# Editing a minibinder against a CIA30 family protein

The target is a CIA30 family protein from Betaproteobacteria, possibly a single domain of it. Its site combines strands and loops, with exposed hydrophobic side chains lying among several arginines.

Target sequence: MLINALGICCMSWSSRTLAQGVIMDFTLPATMRDCWIVNDGVMGGVSQSSLRHDPQGMIFEGQVSLENNGGFASMRSSARFQRDAQVLELTTRGDGKRYKLILRTEAAVRVTYESDFVSEATWHTHRFTTSQFIASFRGRSVQAPQLSFSDVIELGILIADKQAGSFRLQLKTVKSS

The starting binder has 63 residues and three helices: MKKIPTEEEVAKAFDKLWEKYKKKYGSARAFLRLLYGKSDPRNATNKQFIKKLEKFYKKFLKK

Modelled complex:
């Protein structure tokens, strides 16, 4: 019986690559360690939010306050998509409130690219193409280079638009294709 | 007498700061994490945001 190192290495690599379009798997505790909270506190806002592990997906939850010119909460993560990615798929379930998928790129570091989605009470996959994103700088619409998913360095979920009160969104996966 | 920075001036100040950081350190991810940290100046006035850029310059780019 001959064991060949080449045979073992080739099989492992091929199986993993073909089986996954998953960029982020929020059912894994390790994924949460790559995430952080970014809220409205720099301007004196008092919104609060946190991330909590759950086996079915990470929970982004908290309280949005409009006091002190606040009114938003967000979570962020480092992200990188494959070079030819054309579609992002975000699978969530939540409270029926409106959220924004936000992206930042190496090509336009000043700009945040934003696209809205409304959470559903059951697991739902939201699909995003680059044309659905609006460029923003500090919450103000701006002109910017055309978004390419291959340039993305950061992904986030934002709740804003004067939606005061409790919020809860559970995240399962981000996939690209 | 009192001049409030324009949107164009704010954007230019940001871009100049990024170009200096990029030349010295090279990392867009690090720049964004250090500049914004745990709080984002969404809805900040132009004057407030310029102050944030100046603080960043003093901390990371001034000798």
């Amino acid at each position: 019986m001959l064991i060949n190192a080449l045979g073992i290495c080739c099989m492992s690599w091929s199986s993993r690559t073909l089986a996954q379009g998953v960029i982020m798997d929020f059912t894994l505790p390790a994924t949460m360690r790559d995430c952080w909270i970014v809220n409205d506190g720099v301007m004196g806002g008092v919104s609060q939010s946190s991330l909590r592990h759950d086996p079915q997906g990470m929970i982004f939850e908290g309280q949005v306050s409009l006091e002190n010119n606040g009114g938003f909460a967000s979570m962020r993560s480092s992200a990188r998509f494959q070079r030819d990615a054309q579609v992002l798929e975000l699978t969530t379930r939540g409270d029926g409130k409106r959220y924004k998928l936000i992206l930042r790129t190496e090509a336009a570091v000043r700009v945040t690219y934003e696209s809205d989605f409304v959470s559903e009470a059951t697991w739902h996959t939201h699909r995003f193409t680059t044309s659905q994103f609006i460029a923003s700088f500090r919450g103000r619409s701006v002109q910017a280079p055309q978004l390419s998913f291959s340039d993305v360095i950061e992904l986030g979920i934002l709740i804003a638009d004067k939606q005061a009160g409790s919020f809860r969104l559970q995240l399962k996966t981000v996939k690209s294709s | 007498m009192k001049k409030i920075p324009t949107e164009e001036e704010v954007a230019k100040a940001f871009d100049k700061l990024w170009e200096k950081y990029k030349k010295k350190y090279g990392s867009a991810r690090a720049f964004l994490r250090l500049l914004y940290g745990k709080s984002d100046p969404r809805n900040a006035t132009n004057k407030q945001f310029i102050k944030k850029l100046e603080k960043f310059y003093k901390k990371f780019l001034k000798k």

All structures and binding effects here are computed rather than measured, and may be mistaken. Each candidate is made from the parent sequence, the best design up to that point. Residues belong to the binder unless assigned to the target.

1. Should p.Phe14Glu, p.Lys38Phe, p.Ser39Val and p.Arg42Leu be adopted, the target is predicted to be held far more weakly. In the parent sequence, Phe14 in helix 1 rests against target Val109, Arg110 and Phe137. In the loop after helix 2, Lys38 and Ser39 hydrogen-bond to the target backbone, and Arg42 pairs with target Glu114. The candidate has no reliable pose, but putting a carboxylate on a largely hydrophobic patch is plausibly costly.

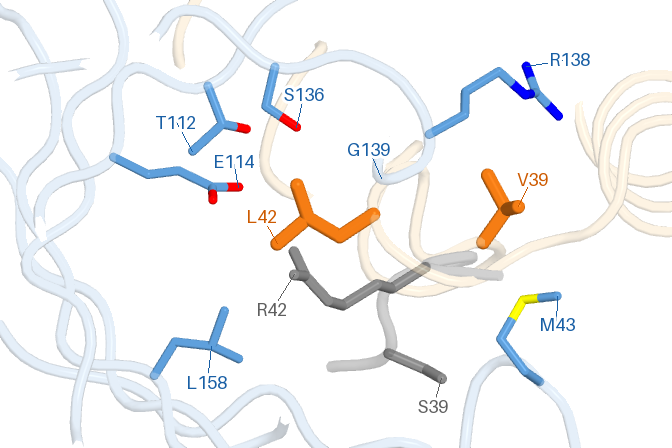
Edits p.Arg42Leu and p.Ser39Val near target Met43, Glu114 and Gly139, with old side chains gray, new ones orange and target residues blue. Dashes in these pictures mark polar contacts in a single prediction; only those that persist from model to model count as bonds in the text.

2. The p.Ala11Asn, p.Asp15Trp and p.Ser39Ile variant is expected to bind much less strongly. Ala11 and Asp15, a helical turn apart, both lie against target Arg110, with Asp15 forming a salt bridge. Tryptophan cannot supply that charge, and isoleucine lacks the Ser39 hydroxyl. Losing the bridge may matter, though the new contacts cannot be established.

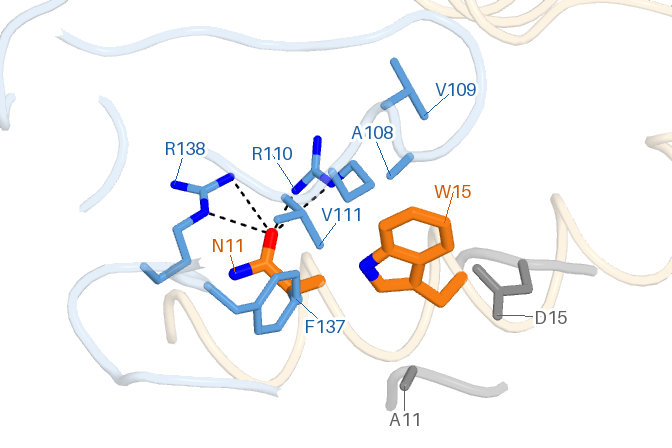
Edits p.Asp15Trp and p.Ala11Asn near target Val109, Arg110 and Phe137.

3. Following p.Arg33Pro, p.Lys38Leu and p.Asn46Glu, modelled binding is far weaker. Arg33 normally lies against target Trp36, and Asn46 in helix 3 hydrogen-bonds to target Arg138. No dependable complex emerges. Proline, lacking a backbone amide hydrogen, could disrupt helix 2, but its effect is not isolated.

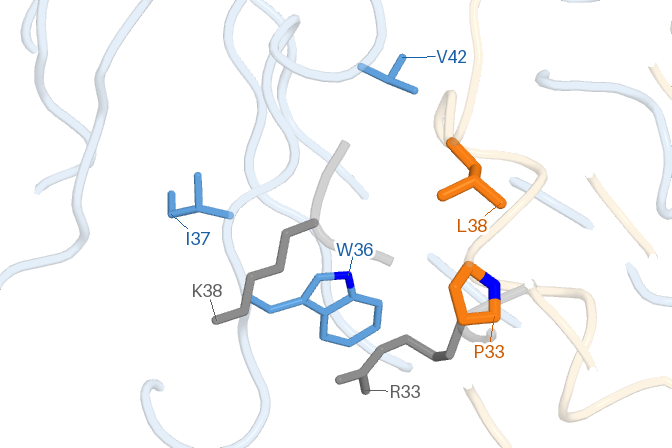
Edits p.Lys38Leu and p.Arg33Pro, overlaid on the parent pose, near target Trp36 and Val42.

4. With p.Phe14Tyr, p.Arg29Val and p.Arg33Thr, the binder appears in the prediction to bind less tightly. Tyr14 keeps the ring's packing and adds a hydrogen bond to the backbone of target Val109. Val29 removes a positive charge near target Arg80 and meets target Ile153. However, Thr33 loses target Trp36, and Lys38, Ser39 and Asp40 give up hydrogen bonds to the target backbone. These losses may outweigh the gains.

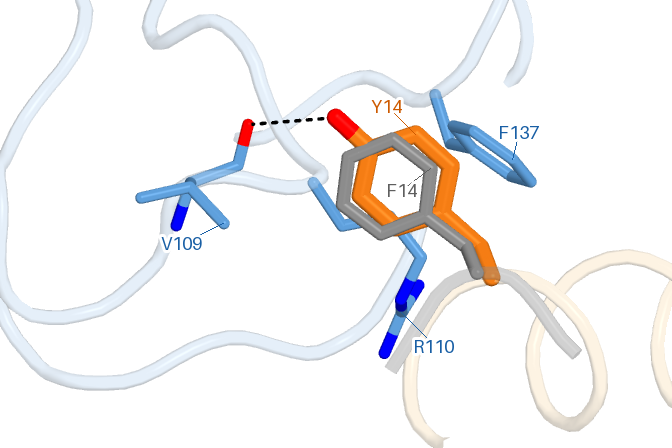
Edit p.Phe14Tyr beside target Val109, Arg110 and Phe137.

5. Together, p.Ile4Leu, p.Thr45Ser and p.Phe49Tyr leave a much weaker predicted binder. Ile4 has no persistent target contact, Thr45 only grazes the target, and Phe49 in helix 3 sits against target Phe137 and Arg138. The candidate cannot be placed with confidence, and the old contacts do not explain so large a response to conservative edits.

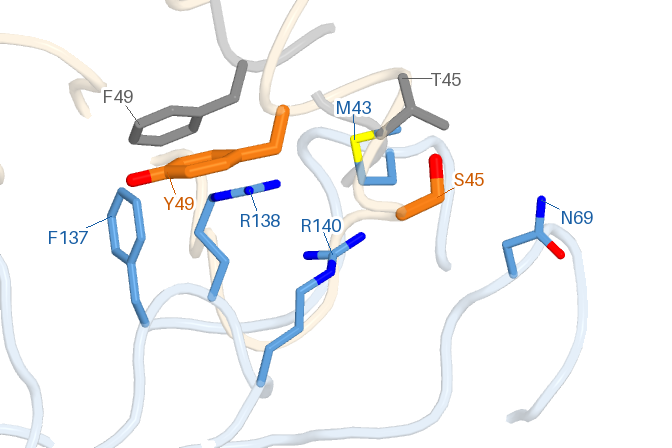
Edits p.Phe49Tyr and p.Thr45Ser, overlaid on the parent pose, near target Phe137, Arg138 and Arg140.

6. Applied to the parent sequence, p.Phe14Ile, p.Arg29Ser and p.Arg33His strongly disfavor computed binding. Ile14 still meets target Arg110 and Phe137 but loses target Val109. Ser29 makes only glancing contact, His33 retains target Trp36, and the Pro41 backbone gains a hydrogen bond to target Arg138. Isoleucine may cover its patch less well than a ring, although that hardly explains the whole drop.

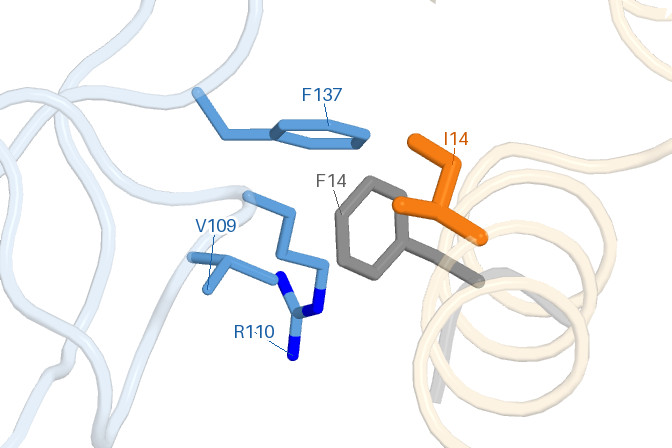
Edit p.Phe14Ile beside target Val109, Arg110 and Phe137.

7. Should p.Ala30Leu, p.Ser39Gly, p.Phe49Tyr and p.Lys63Gln be adopted, the target is predicted to be held more tightly. Positions 30 and 63 make no lasting target contact, and Tyr49 keeps the phenylalanine's partners. The visible change is in the loop: positions 38 and 39 lose their hydrogen bonds, while Pro41 settles against target Val42 and Met43. Glycine's backbone freedom may permit that packing, although no edit is tested alone. All four pass into the new parent sequence.

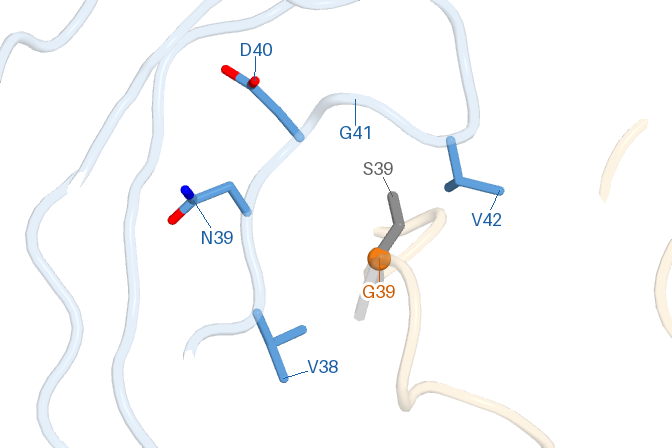
Edit p.Ser39Gly beside target Val38, Asn39 and Val42.

8. The p.Phe31Leu, p.Arg33Phe and p.Asp40Tyr variant is expected to bind far less strongly. In the parent sequence, Phe31 touches target Val109 and Arg33 touches target Trp36. Loop residue Asp40 lies against target Phe72 and forms a salt bridge with target Arg76. Tyrosine removes that charge and adds bulk, a plausible penalty, though there is no trustworthy pose to check.

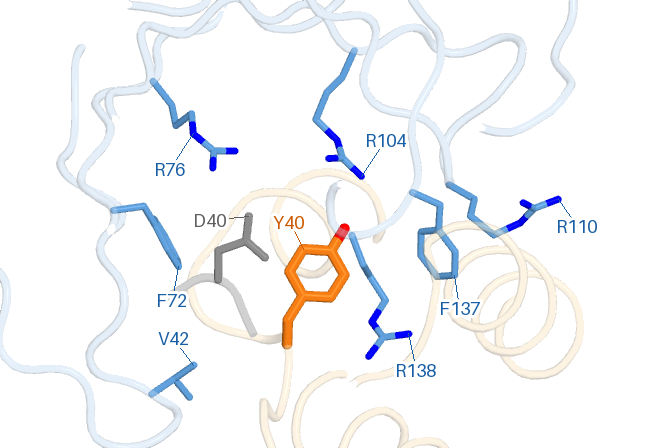
Edit p.Asp40Tyr, overlaid on the parent pose, near target Val42, Phe72 and Arg76.

9. Following p.Ala11Asp, p.Phe14Tyr, p.Leu32Lys and p.Ala44Leu, modelled binding is much weaker. Leu32 in helix 2 normally nestles against target Arg104 and Val109, so lysine could bring like charges together. Ala11 and Ala44 fit against target Arg110 and Met43, respectively, where larger residues may crowd. With the complex unresolved, the contribution of Tyr14 is unknown.

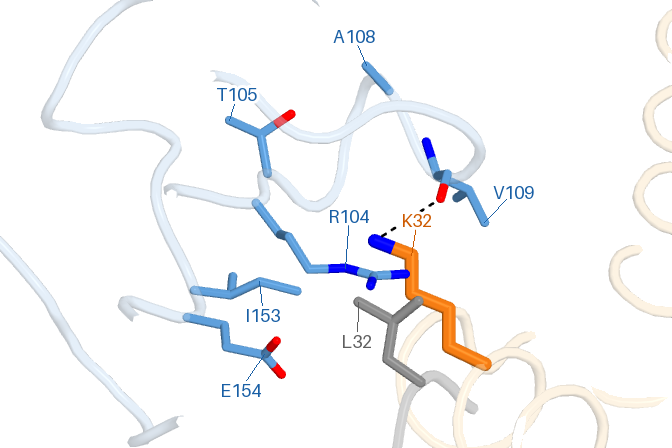
Edit p.Leu32Lys near target Arg104, Val109 and Glu154.

10. With p.Arg33Phe, p.Tyr36Asp, p.Arg42Glu and p.Asn43Ser, the binder is predicted to bind far less tightly. Arg33 and Tyr36 ordinarily lean on target Trp36 and Arg104, respectively, and Asn43 hydrogen-bonds to the backbone of target Asn69 and Gly70. Reversing the charge at position 42 could turn attraction to target Glu114 into repulsion, but the new arrangement is uncertain.

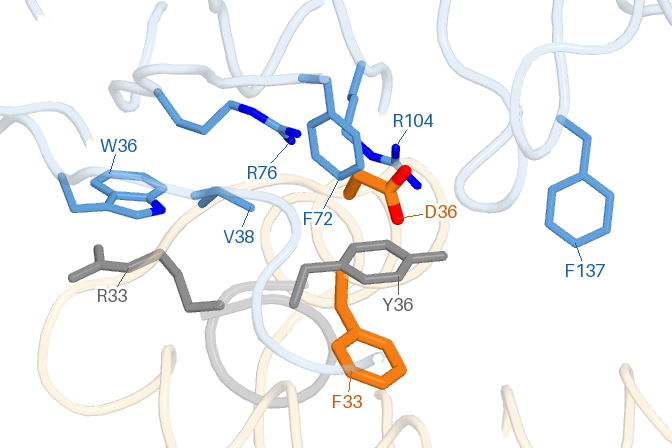
Edits p.Tyr36Asp and p.Arg33Phe, overlaid on the parent pose, near target Trp36, Arg76 and Arg104.

11. Together, p.Leu30Ala, p.Gly39Ser, p.Lys47Glu and p.Tyr49Phe leave a weaker predicted binder. This largely undoes candidate 7, and the contacts follow: Lys38 and Ser39 again hydrogen-bond to the target backbone, while Pro41 leaves target Val42 and Met43. That suggests the proline packing is worth more than those bonds. Still, Phe49, whose partners are unchanged, or the noncontacting Ala30 and Glu47 could contribute.

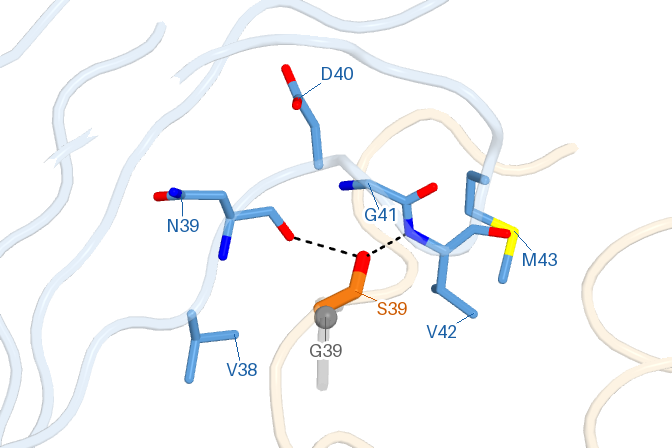
Edit p.Gly39Ser beside target Asn39, Gly41, Val42 and Met43.

12. Applied to the parent sequence, p.Arg29Leu, p.Arg33Met and p.Lys38Gln strongly disfavor computed binding. Although close to target Arg80, Arg29 hydrogen-bonds to the backbone of target Ala79 and Ile153, which a leucine side chain cannot do. Lys38 only brushes the target, so losing these bonds or altering the packing against target Trp36 seems a likelier cause. No firm pose is available to confirm it.

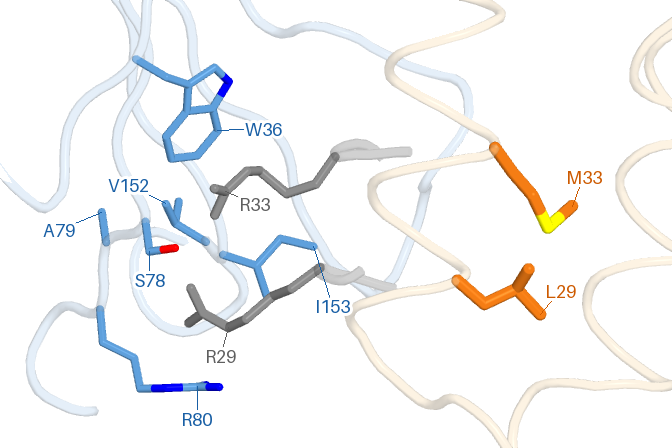
Edits p.Arg29Leu and p.Arg33Met, overlaid on the parent pose, near target Trp36, Ala79, Arg80 and Ile153.

13. Should p.Glu7Asp, p.Asn43His and p.Thr45Ile be adopted, the target is expected to be held much more weakly. Glu7 in helix 1 reaches toward target Arg140, and the shorter aspartate may struggle to bridge that gap. His43 and Ile45 also enlarge the loop near target Asn69 and Arg138. These remain guesses, since the candidate finds no convincing position.

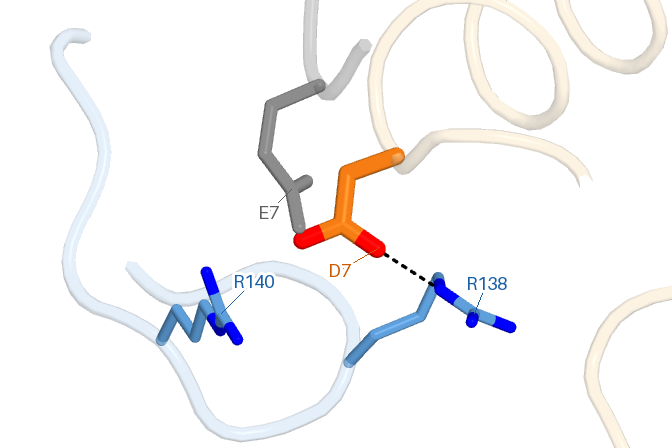
Edit p.Glu7Asp near target Arg138 and Arg140.

14. The p.Phe14Tyr, p.Thr45Ser and p.Lys58Glu variant is predicted to bind more strongly. Tyr14 preserves the packing against target Val109, Arg110 and Phe137 and gains a hydrogen bond to target Arg104, while Tyr36 eases away from that arginine. Ser45 remains peripheral and Glu58 has no steady contact. The new bond is a plausible contributor, and it is absent in candidate 4, where the same tyrosine has different accompanying residues. All three edits join the parent sequence.

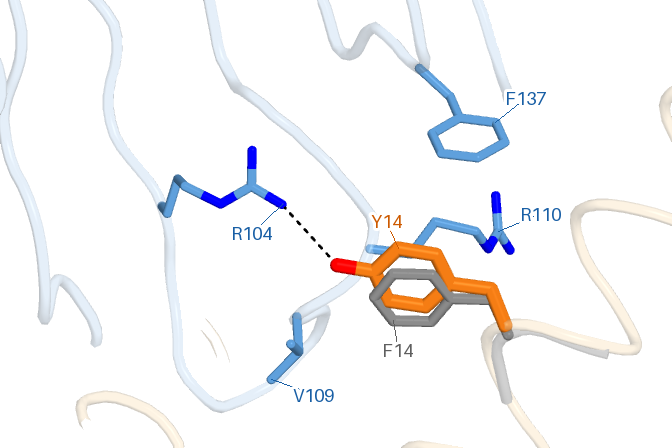
Edit p.Phe14Tyr beside target Arg104, Val109, Arg110 and Phe137.

15. Following p.Leu32Arg, p.Asp40Leu and p.Asn43His, modelled binding is far weaker. Arg32 keeps the leucine's packing but brings positive charge beside target Arg104, and the Tyr14 hydrogen bond disappears. Leu40 loses the salt bridge to target Arg76, the packing against target Phe72 and the backbone bond to target Asn39. His43 still bonds to target Asn69, so poorer charge matching at positions 32 and 40 seems the likelier explanation.

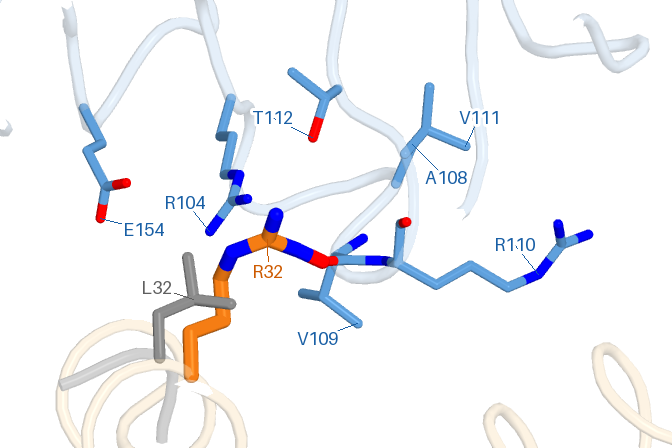
Edit p.Leu32Arg near target Arg104, Val109 and Glu154.

16. With p.Glu7Asp, p.Ala11Gln, p.Tyr14Asp and p.Gln48Trp, the binder appears in the prediction to bind much less tightly. Aspartate cannot reproduce the broad packing of Tyr14, and at position 7 it shortens the partner of target Arg140. Gln11 and Trp48 add bulk where their predecessors meet target Arg110 and Met43, respectively. Any could contribute, and the resulting geometry is undetermined.

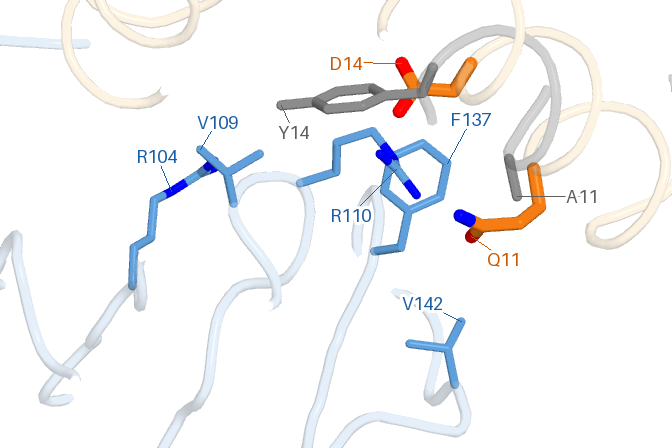
Edits p.Tyr14Asp and p.Ala11Gln near target Arg104, Arg110 and Phe137.

17. Together, p.Lys3Arg, p.Lys51Ala and p.Phe60Tyr leave a binder predicted to be about equally good. Position 3 near the amino terminus and positions 51 and 60 in helix 3 have no sustained target contact before or after, which probably explains the tolerance. The edits are not carried forward.

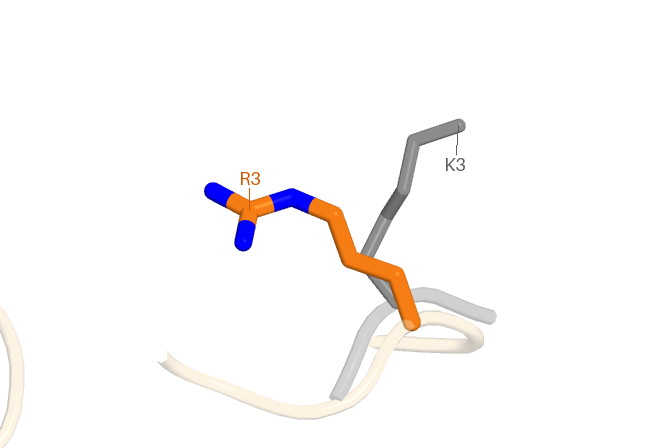
Edit p.Lys3Arg, with no target residue near enough to draw.

18. Applied to the parent sequence, p.Tyr14Trp, p.Asp15Ile and p.Asn46Glu strongly disfavor computed binding. Each alters an arginine's partner: Tyr14 bonds to target Arg104, Asp15 to target Arg110 and Asn46 to target Arg138. Tryptophan is larger and lacks the hydroxyl, isoleucine is uncharged, and glutamate changes both reach and charge. Without a credible pose, their effects remain conjecture.

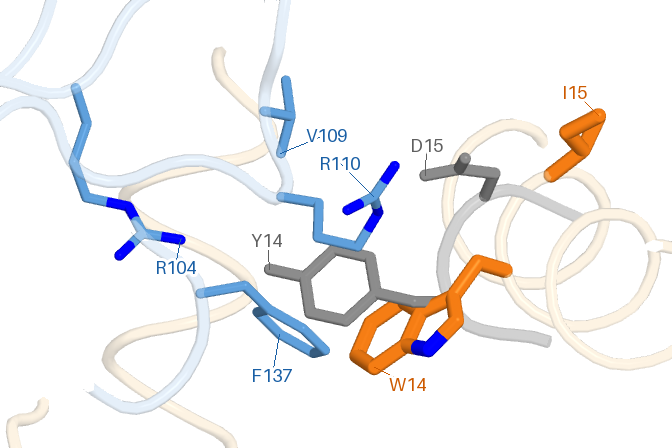
Edits p.Tyr14Trp and p.Asp15Ile, overlaid on the parent pose, near target Arg104, Val109 and Arg110.

19. Should p.Arg29Met, p.Phe31Trp and p.Tyr36Ile be adopted, the target is predicted to be held far more weakly. Methionine cannot replace the bonds Arg29 donates to the target backbone, and tryptophan may be too large where Phe31 meets target Val109. Tyr36 now only skims the target, though a branched isoleucine might unsettle helix 2. The new interface cannot be reliably described.

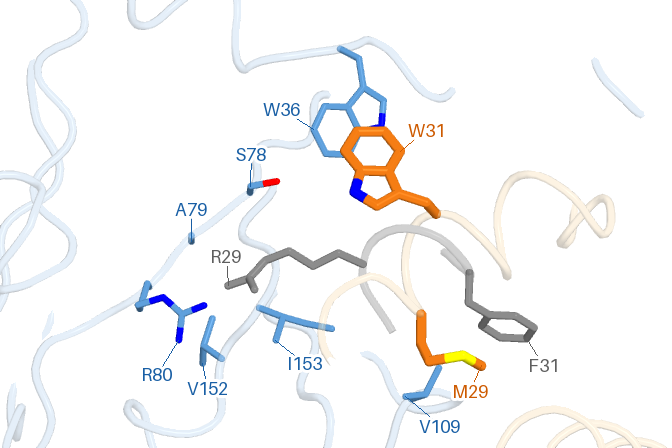
Edits p.Arg29Met and p.Phe31Trp, overlaid on the parent pose, near target Ala79, Val109 and Ile153.

The best design overall is candidate 14, with a confidently modelled interface and far better predicted binding than the start. It carries p.Phe14Tyr, p.Ala30Leu, p.Ser39Gly, p.Thr45Ser, p.Phe49Tyr, p.Lys58Glu and p.Lys63Gln.

Final sequence: MKKIPTEEEVAKAYDKLWEKYKKKYGSARLFLRLLYGKGDPRNASNKQYIKKLEKFYEKFLKQ

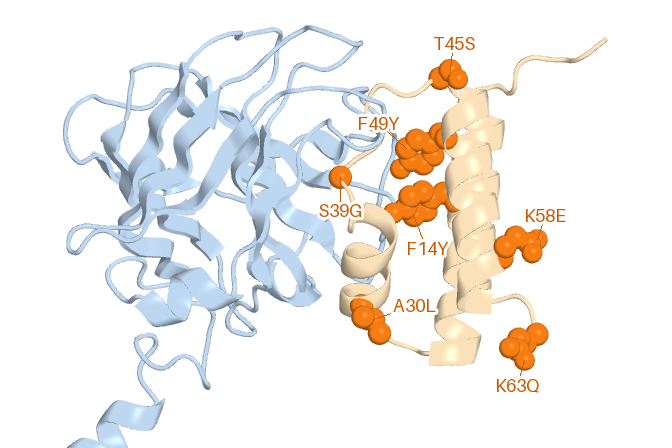
The whole final complex, with the target pale blue, the binder pale orange and side chains that differ from the start as orange spheres.

Because the edits always come in groups, the preferences of single positions are inferred. The predictions favor hydrophobic cover for target Val109 and Phe137, supplied by Val10, Tyr14, Trp18, Phe31, Leu32 and Tyr49. At position 14 they favor a phenylalanine-sized ring, with tyrosine attractive when it can reach target Arg104. Around this patch they favor partners for the target's arginines: acidic Glu7, Asp15 and Asp40 for target Arg140, Arg110 and Arg76, respectively, and polar Asn46 for target Arg138.

They also favor keeping Arg29 bonded to the target backbone, Arg33 against target Trp36, small residues at 11 and 44, and a Gly39 loop with Pro41 against target Val42 and Met43. Candidates fare poorly when they remove the ring at 14, put positive charge at 32, or replace the acids at 15 and 40 with hydrophobic or aromatic side chains.